# Nanobody substitutions against an HTH LytTR-type domain

The surface that this nanobody covers has two parts: a short strand with its adjoining loops, and a helix bearing lysines and hydrophobic side chains. It belongs to an HTH LytTR-type domain-containing protein from Eubacteriales.

Target sequence: MKSIEENNAPYISIMHQRCPLRVYLSTILYAETFKNAVYIHTDAGVFKTYITFEKFCESLCDLRFIGCYKGCVVNMDRVSKIHGDDFLMDNGERVQIRKRGGTKVKKSFLQYVLLKQVYLENKIS

Starting nanobody: QVQLQESGGGLVQPGGSLRLSCAASGSDFSNYYMGWYRQPPGKQREWVATILDDGGTLYADSVKGRFAISRDNAKNTVYLQMNDLKPEDTAVYYCNALRNNRFSWGQGTQVTVSS

Predicted structure:
């Protein structure tokens, strides 16, 4: 994994086990809601925080995240590939893509990868 | 690194058909996504179609119902069947492959739809 960019690396602040915690966006693989809590799956493990999914998504405010089904977002920078109706994450986990409207999610991922490559090529050249 | 070569472009009248082919060199072709993009004169390259490693297909709205992407893993080849061609389909068509989150591109083949 690449190091977190210096003092401007984007993060969110959550309350986990009554302690404030900074979670850097680059470390998030995906997050999903269950029983009034958001479970944030990261390189360092799963952090549970009591927040509505809507408020959680507002705090992310970053184009790398896309809703893959109701109550779940994935970090497209952490997706290795689409396999069937799943995102295969770079840590080996699988995250389901919703059946209804799933083609739109897949198209968005492919465009995200291309746009990122074009941006990086223009910045290097 | 996969190398890609397109063929099958040419001049066709409106309403006509063409079939583009793209031969890929390299290993593990069956595990990667193949696609077609096009660059109309004076415009930026735009996505046309993608076929996933499992055979699933995705199309741009402008070509859906007229174009069909397919693959033959035994021949390391992807195809684009283009039907009911319109002058707006005039472009250089590029084959691409997505490997390890990086696109590789062919050299392009010209398709011209004109009366």
């Amino acid at each position: 994994m690449k190091s977190i960019e210096e003092n401007n690396a984007p993060y969110i602040s959550i309350m986990h086990q009554r302690c404030p915690l900074r979670v850097y966006l680059s470390t998030i693989l995906y997050a999903e809601t269950f029983k009034n809590a958001v479970y944030i799956h990261t390189d360092a493990g799963v952090f549970k925080t009591y927040i509505t999914f809507e408020k959680f998504c507002e705090s992310l405010c970053d184009l790398r995240f896309i809703g893959c089904y109701k109550g779940c977002v994935v970090n497209m920078d952490r997706v290795s590939k689409i396999h069937g109706d799943d995102f295969l994450m770079d840590n080996g986990e699988r995250v389901q893509i919703r059946k209804r409207g799933g083609t739109k999610v897949k198209k968005s991922f492919l465009q995200y990868v291309l746009l990122k490559q074009v941006y990086l090529e223009n910045k290097i050249s | 690194q996969v190398q890609l070569q397109e063929s099958g472009g040419g001049l066709v009248q409106p309403g006509g058909s063409l079939r583009l082919s793209c031969a890929a060199s390299g290993s593990d072709f069956s595990n990667y996504y193949m696609g077609w993009y096009r660059q109309p004169p004076g415009k930026q390259r735009e996505w046309v179609a993608t076929i996933l490693d499992d055979g699933g297909t995705l199309y741009a709205d402008s070509v859906k119902g007229r174009f069909a992407i397919s693959r033959d893993n035994a021949k390391n080849t992807v195809y684009l069947q283009m039907n009911d061609l319109k002058p707006e389909d005039t472009a250089v068509y590029y084959c691409n492959a997505l490997r390890n989150n990086r696109f590789s591109w062919g050299q392009g083949t010209q398709v011209t739809v004109s009366s």

All structures and binding outcomes here come from computational prediction, and none has been measured. Residues are numbered sequentially along each chain, not by an antibody scheme. Each mutant is made from, and compared with, the best design so far, called the template. Substitutions are always in the binder.

At the start, binder Y33, D53, D54 and N101 make polar contacts in and around the target strand. Binder Y37, W47, T50, L58 and F103 lie against the helix.

Mutant 1. For binding to the target, N101->K in CDR3 is predicted to be beneficial. The asparagine hydrogen-bonds to the backbone of target V79. Lysine keeps that bond, adds one to the backbone of target D77 and rests against target V113. Its length probably lets the amine reach more backbone carbonyls while its carbon chain covers the valine. K101 enters the template.

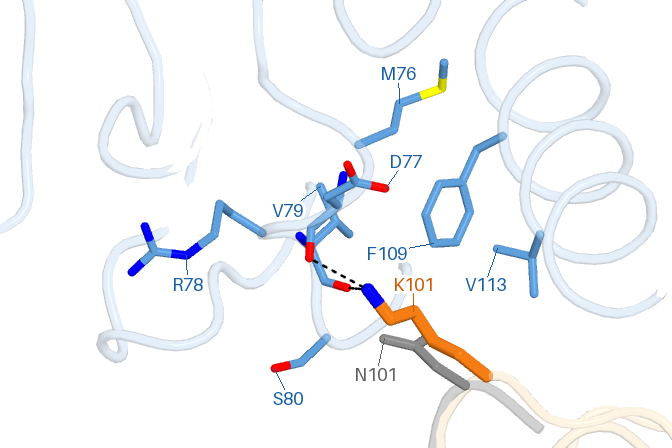
N101->K, with the old side chain in gray, the new one in orange and target residues, including D77, V79 and V113, in blue. Here and below, any dashes link polar atoms that lie close in one sampled model; some don't hold up in repeat predictions, and the text doesn't count them.

Mutant 2. Against the template, the R99->G variant loses on predicted affinity. Neither residue at this CDR3 position holds a lasting contact with the target. Nearby, binder L98 gains contact with target V113 and binder K101 loses it. Glycine may alter how the loop sits, but the contacts offer no direct explanation. R99 stays.

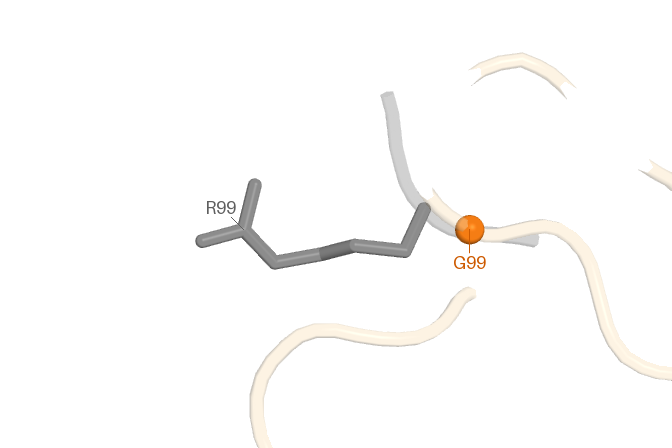
R99->G, with no target residue near enough to be drawn.

Mutant 3. With Y33->F in CDR1, modelled binding is essentially unchanged. Both rings lie against target I82 and L110, but phenylalanine lacks the hydroxyl and loses the hydrogen bond to the I82 backbone. Binder D54 also loses its bond to target G84, while the backbone of binder Y59 gains one to target K107. The tyrosine's bond seems either to be worth little or to be compensated. The template keeps Y33.

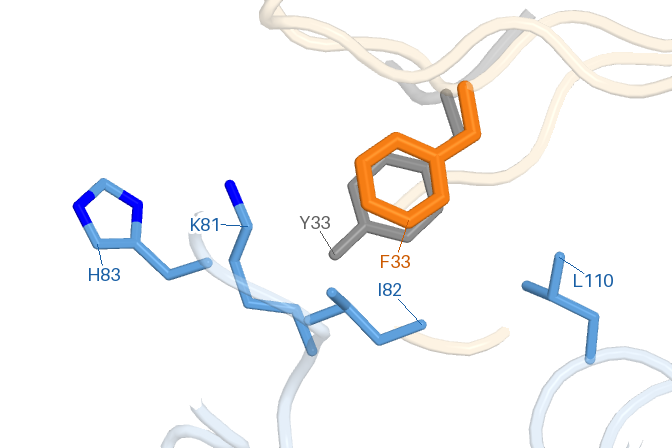
Y33->F beside target K81, I82, H83 and L110.

Mutant 4. Together, D53->E in CDR2 and L98->F in CDR3 are predicted to be very harmful to binding. In the template, D53 forms a salt bridge with target K81, and L98 grazes target L110 and V113. The mutant cannot be placed reliably on the target, so its contacts are unknown. Both new side chains are larger and either could spoil the fit. Neither is kept.

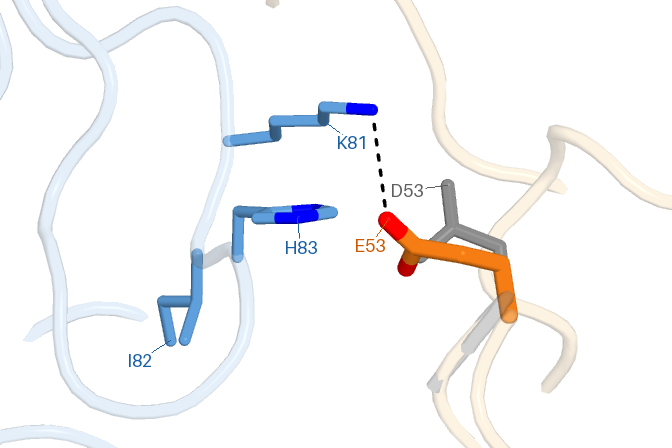
D53->E beside target K81, I82 and H83.

Mutant 5. The F103->N variant, changed in CDR3, beats the template on computed affinity. Phenylalanine covers target V113 and L114, and its backbone hydrogen-bonds to target Q117. Asparagine gives up V113, keeps the rest and adds a side-chain hydrogen bond to Q117. Elsewhere, binder Y33 stops packing against target I82. The pairing of the two amides may outweigh the lost packing in this template. N103 is carried forward.

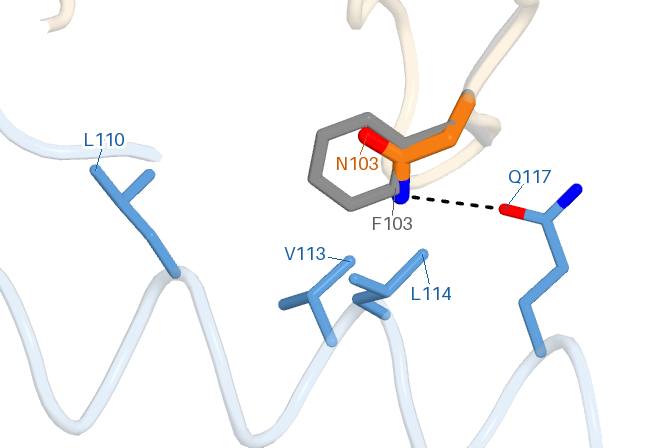
F103->N beside target L110, V113, L114 and Q117.

Mutant 6. With M34->I in CDR1 and K101->S in CDR3, predicted binding is greatly weakened. M34 has no stable target contact, whereas K101 bonds to the backbone of target M76, D77 and V79 and leans on V113. No dependable pose emerges for the mutant. Serine is probably too short to replace the lysine, although an effect of I34 on the nanobody's fold cannot be excluded. Both are dropped.

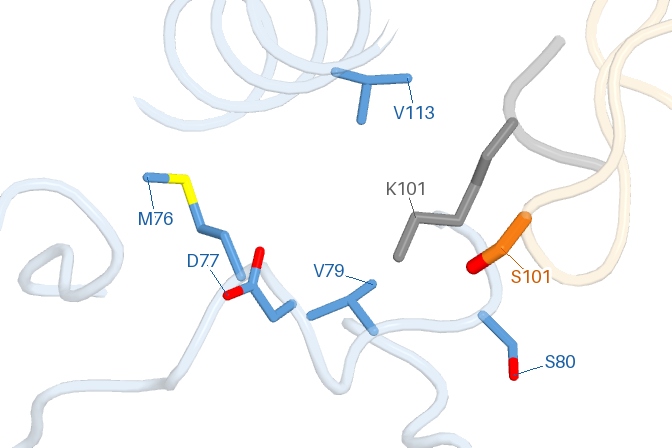
K101->S beside target M76, D77, V79, S80 and V113.

Mutant 7. The CDR2 pair L58->F and Y59->D is expected to harm binding. L58 touches target K106, and phenylalanine extends that contact to target T103 and L110. Position 59 only brushes T103 with either side chain. Binder W47 also gains T103, but binder Y33, Y37 and K101 lose contacts with target L110, L114 and M76, respectively. The larger ring may win local packing at its neighbours' expense, though the new charge could also contribute. The template stands.

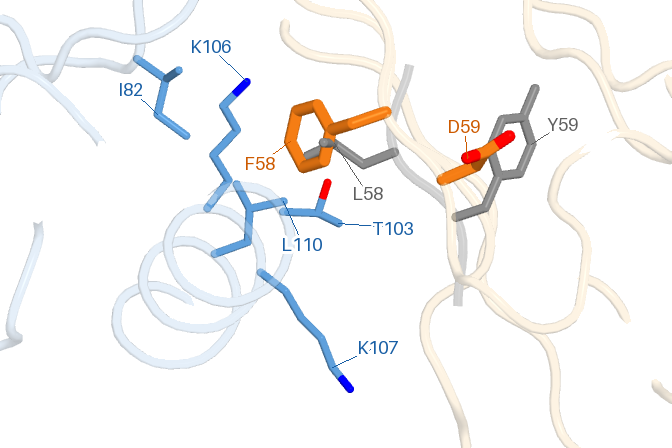
L58->F and Y59->D beside target I82, T103, K106, K107 and L110.

Mutant 8. Against the template, the Y33->D variant wins on modelled affinity. Tyrosine bonds to the backbone of target I82 and lies against target L110. Aspartate does neither and only skims target K81, while binder K101 gains contact with target S80. Attraction between the carboxylate and K81 is a plausible reason, although no salt bridge appears. D33 joins the template.

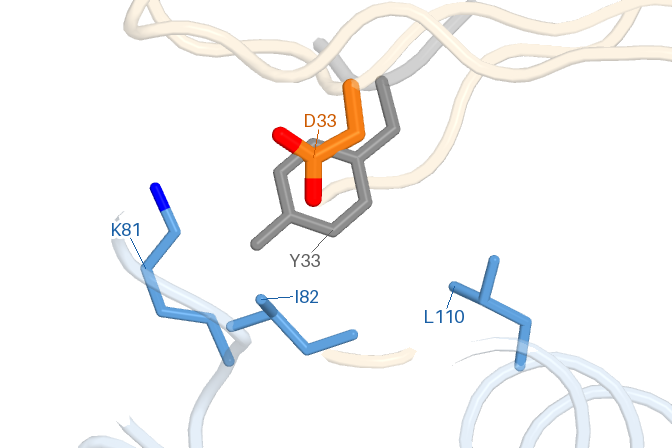
Y33->D beside target K81, I82 and L110.

Mutant 9. With T50->E in CDR2, computed binding falls far below that of the template. Threonine sits against target L110, and the glutamate mutant has no trustworthy pose. A longer, charged side chain probably fits poorly against the leucine, where it would shed water without finding a partner. T50 stays.

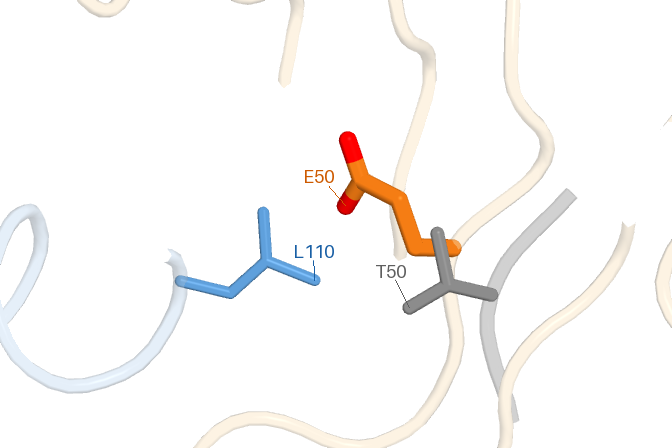
T50->E beside target L110.

Mutant 10. For binding to the target, D33->F is predicted to be severely harmful. Aspartate lightly contacts target K81, and the mutant's position on the target is uncertain. The direction agrees with mutants 3 and 8, where phenylalanine matches tyrosine and aspartate beats it. This suggests that a small acidic residue suits the neighbourhood of K81 better than a ring does. D33 is retained.

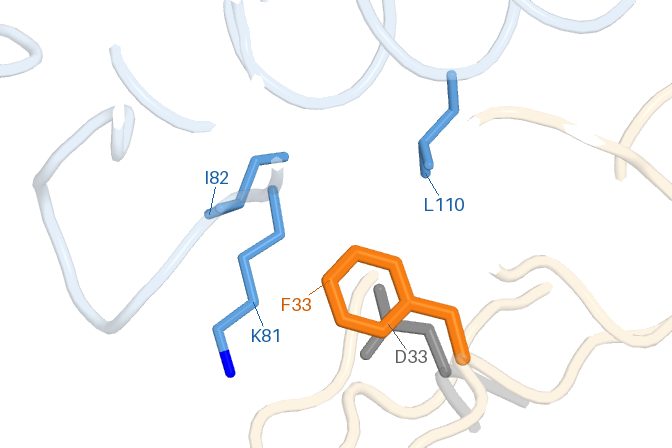
D33->F beside target K81, I82 and L110.

Mutant 11. The N103->L variant loses heavily to the template on predicted affinity. Leucine contacts target V113, L114 and Q117 and keeps the backbone bond to Q117, but cannot make asparagine's side-chain bond. Binder K101 loses target M76 and S80, while binder Y59 and D61 gain a hydrogen bond and a salt bridge, respectively, with target K107. The losses in CDR3 may matter more than these gains, but the size of the drop is not well explained. N103 stays.

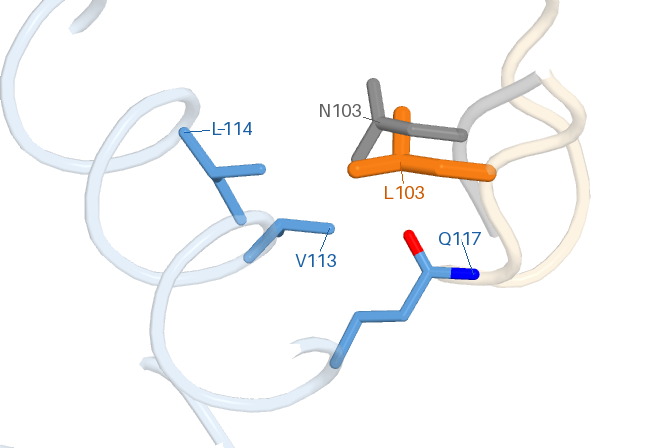
N103->L beside target V113, L114 and Q117.

Mutant 12. With D54->Q in CDR2, modelled binding is weakened. Aspartate hydrogen-bonds to the backbone of target G84, whereas glutamine rests on target H83. The short carboxylate probably meets that backbone better, and its charge may suit the area around target K81. The template keeps D54.

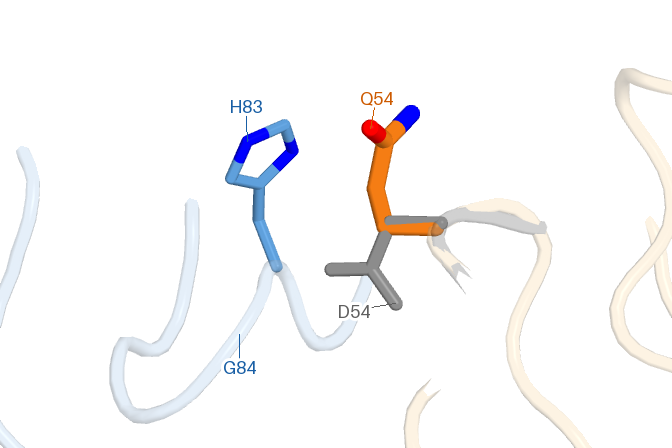
D54->Q beside target H83 and G84.

Mutant 13. L58->S is expected to do great harm to binding. Leucine lies along target K106, and the serine mutant yields no reliable complex. Lysine has a long hydrocarbon stem, which a leucine can cover and a small polar residue probably cannot. L58 remains.

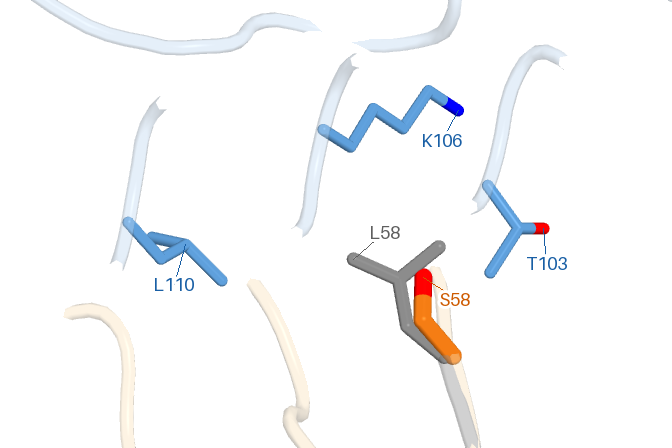
L58->S, with the variant laid onto the earlier design's pose, beside target T103, K106 and L110.

Mutant 14. Against the template, the R102->F variant in CDR3 loses on computed affinity. Arginine just reaches target Q117, while phenylalanine finds no steady partner, and the binder shifts. Binder N31 and D33 gain contacts with target K81, and D33 bonds to the backbone of target I82. Meanwhile, binder D54 loses its bond to target G84, and binder K101 its bonds to target M76 and D77. The cost may arise indirectly from this movement. R102 stays.

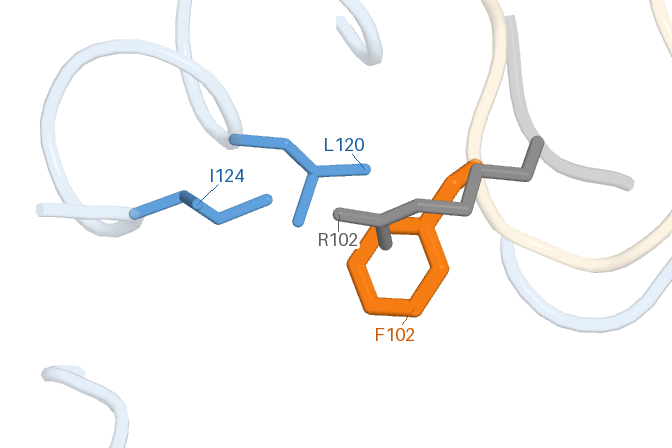
R102->F, with the old binder laid onto the new pose, beside target L120 and I124.

Mutant 15. With N103->F, predicted binding is about the same as the template's. Phenylalanine regains target V113, keeps target L114 and the backbone bond to target Q117, and loses the side-chain bond. This reverses mutant 5 without a clear cost, so asparagine's advantage seems to depend on context, which now includes D33. Since leucine also lacks that bond and fares far worse, shape probably matters too. The template keeps N103.

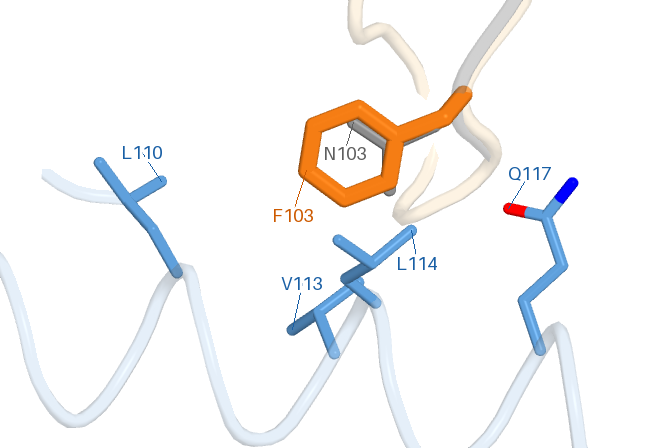
N103->F beside target L110, V113, L114 and Q117.

Mutant 16. Together, N31->S in CDR1 and R99->G in CDR3 are predicted to benefit binding. Neither old residue has a lasting target contact. The binder now shifts, with the S31 backbone bonding to target K81 and G99 grazing target S80 and K81. Binder D33 settles against K81 and bonds to the backbone of target I82, and binder Y37 bonds to that of target L110. The bonds from binder D54 to target G84, and from binder K101 to target M76 and D77, are lost. Smaller side chains may let the loops approach the strand. R99->G alone is unfavorable in mutant 2, but on a different template, so neither substitution can take sole credit. Both are kept.

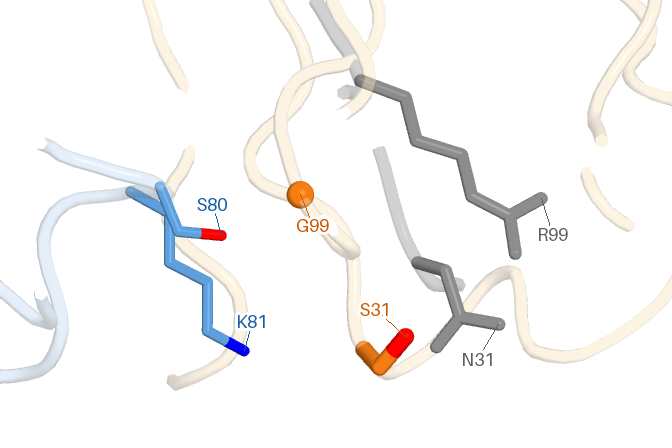
N31->S and R99->G beside target S80 and K81.

Mutant 16 is the best design overall, with predicted binding far better than at the start and a confidently modelled interface. It carries N31->S, Y33->D, R99->G, N101->K and F103->N.

Final nanobody: QVQLQESGGGLVQPGGSLRLSCAASGSDFSSYDMGWYRQPPGKQREWVATILDDGGTLYADSVKGRFAISRDNAKNTVYLQMNDLKPEDTAVYYCNALGNKRNSWGQGTQVTVSS

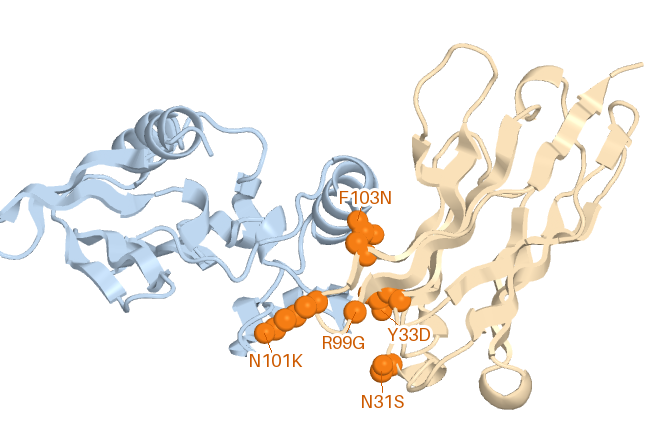
The whole final complex, with the target in pale blue, the binder in pale orange and the side chains that differ from the start as orange spheres.

Along the target strand, the predictions favor short acidic side chains and hydrogen bonds involving the backbone. Binder D33 meets target K81 and I82, and binder D53 forms a salt bridge with K81 and a hydrogen bond with target H83. Small residues at binder 31 and 99 are favored as a pair. Before the final shift in pose, aspartate is preferred at binder 54 and lysine at 101, where both reach the target backbone. In the final model, K101 lies against target D90 instead.

Along the helix, the predictions favor uncharged side chains that fit closely. Binder T50 and L58 cover target L110, with L58 also on target K106. Framework Y37, W47 and W105 cover the stretch from target K107 to L114, and binder D61 pairs with K107. Binder 103 accepts asparagine or phenylalanine. The predictions argue against a ring at binder 33, glutamate at 50, glutamine at 54, serine at 58, phenylalanine at 102 and leucine at 103.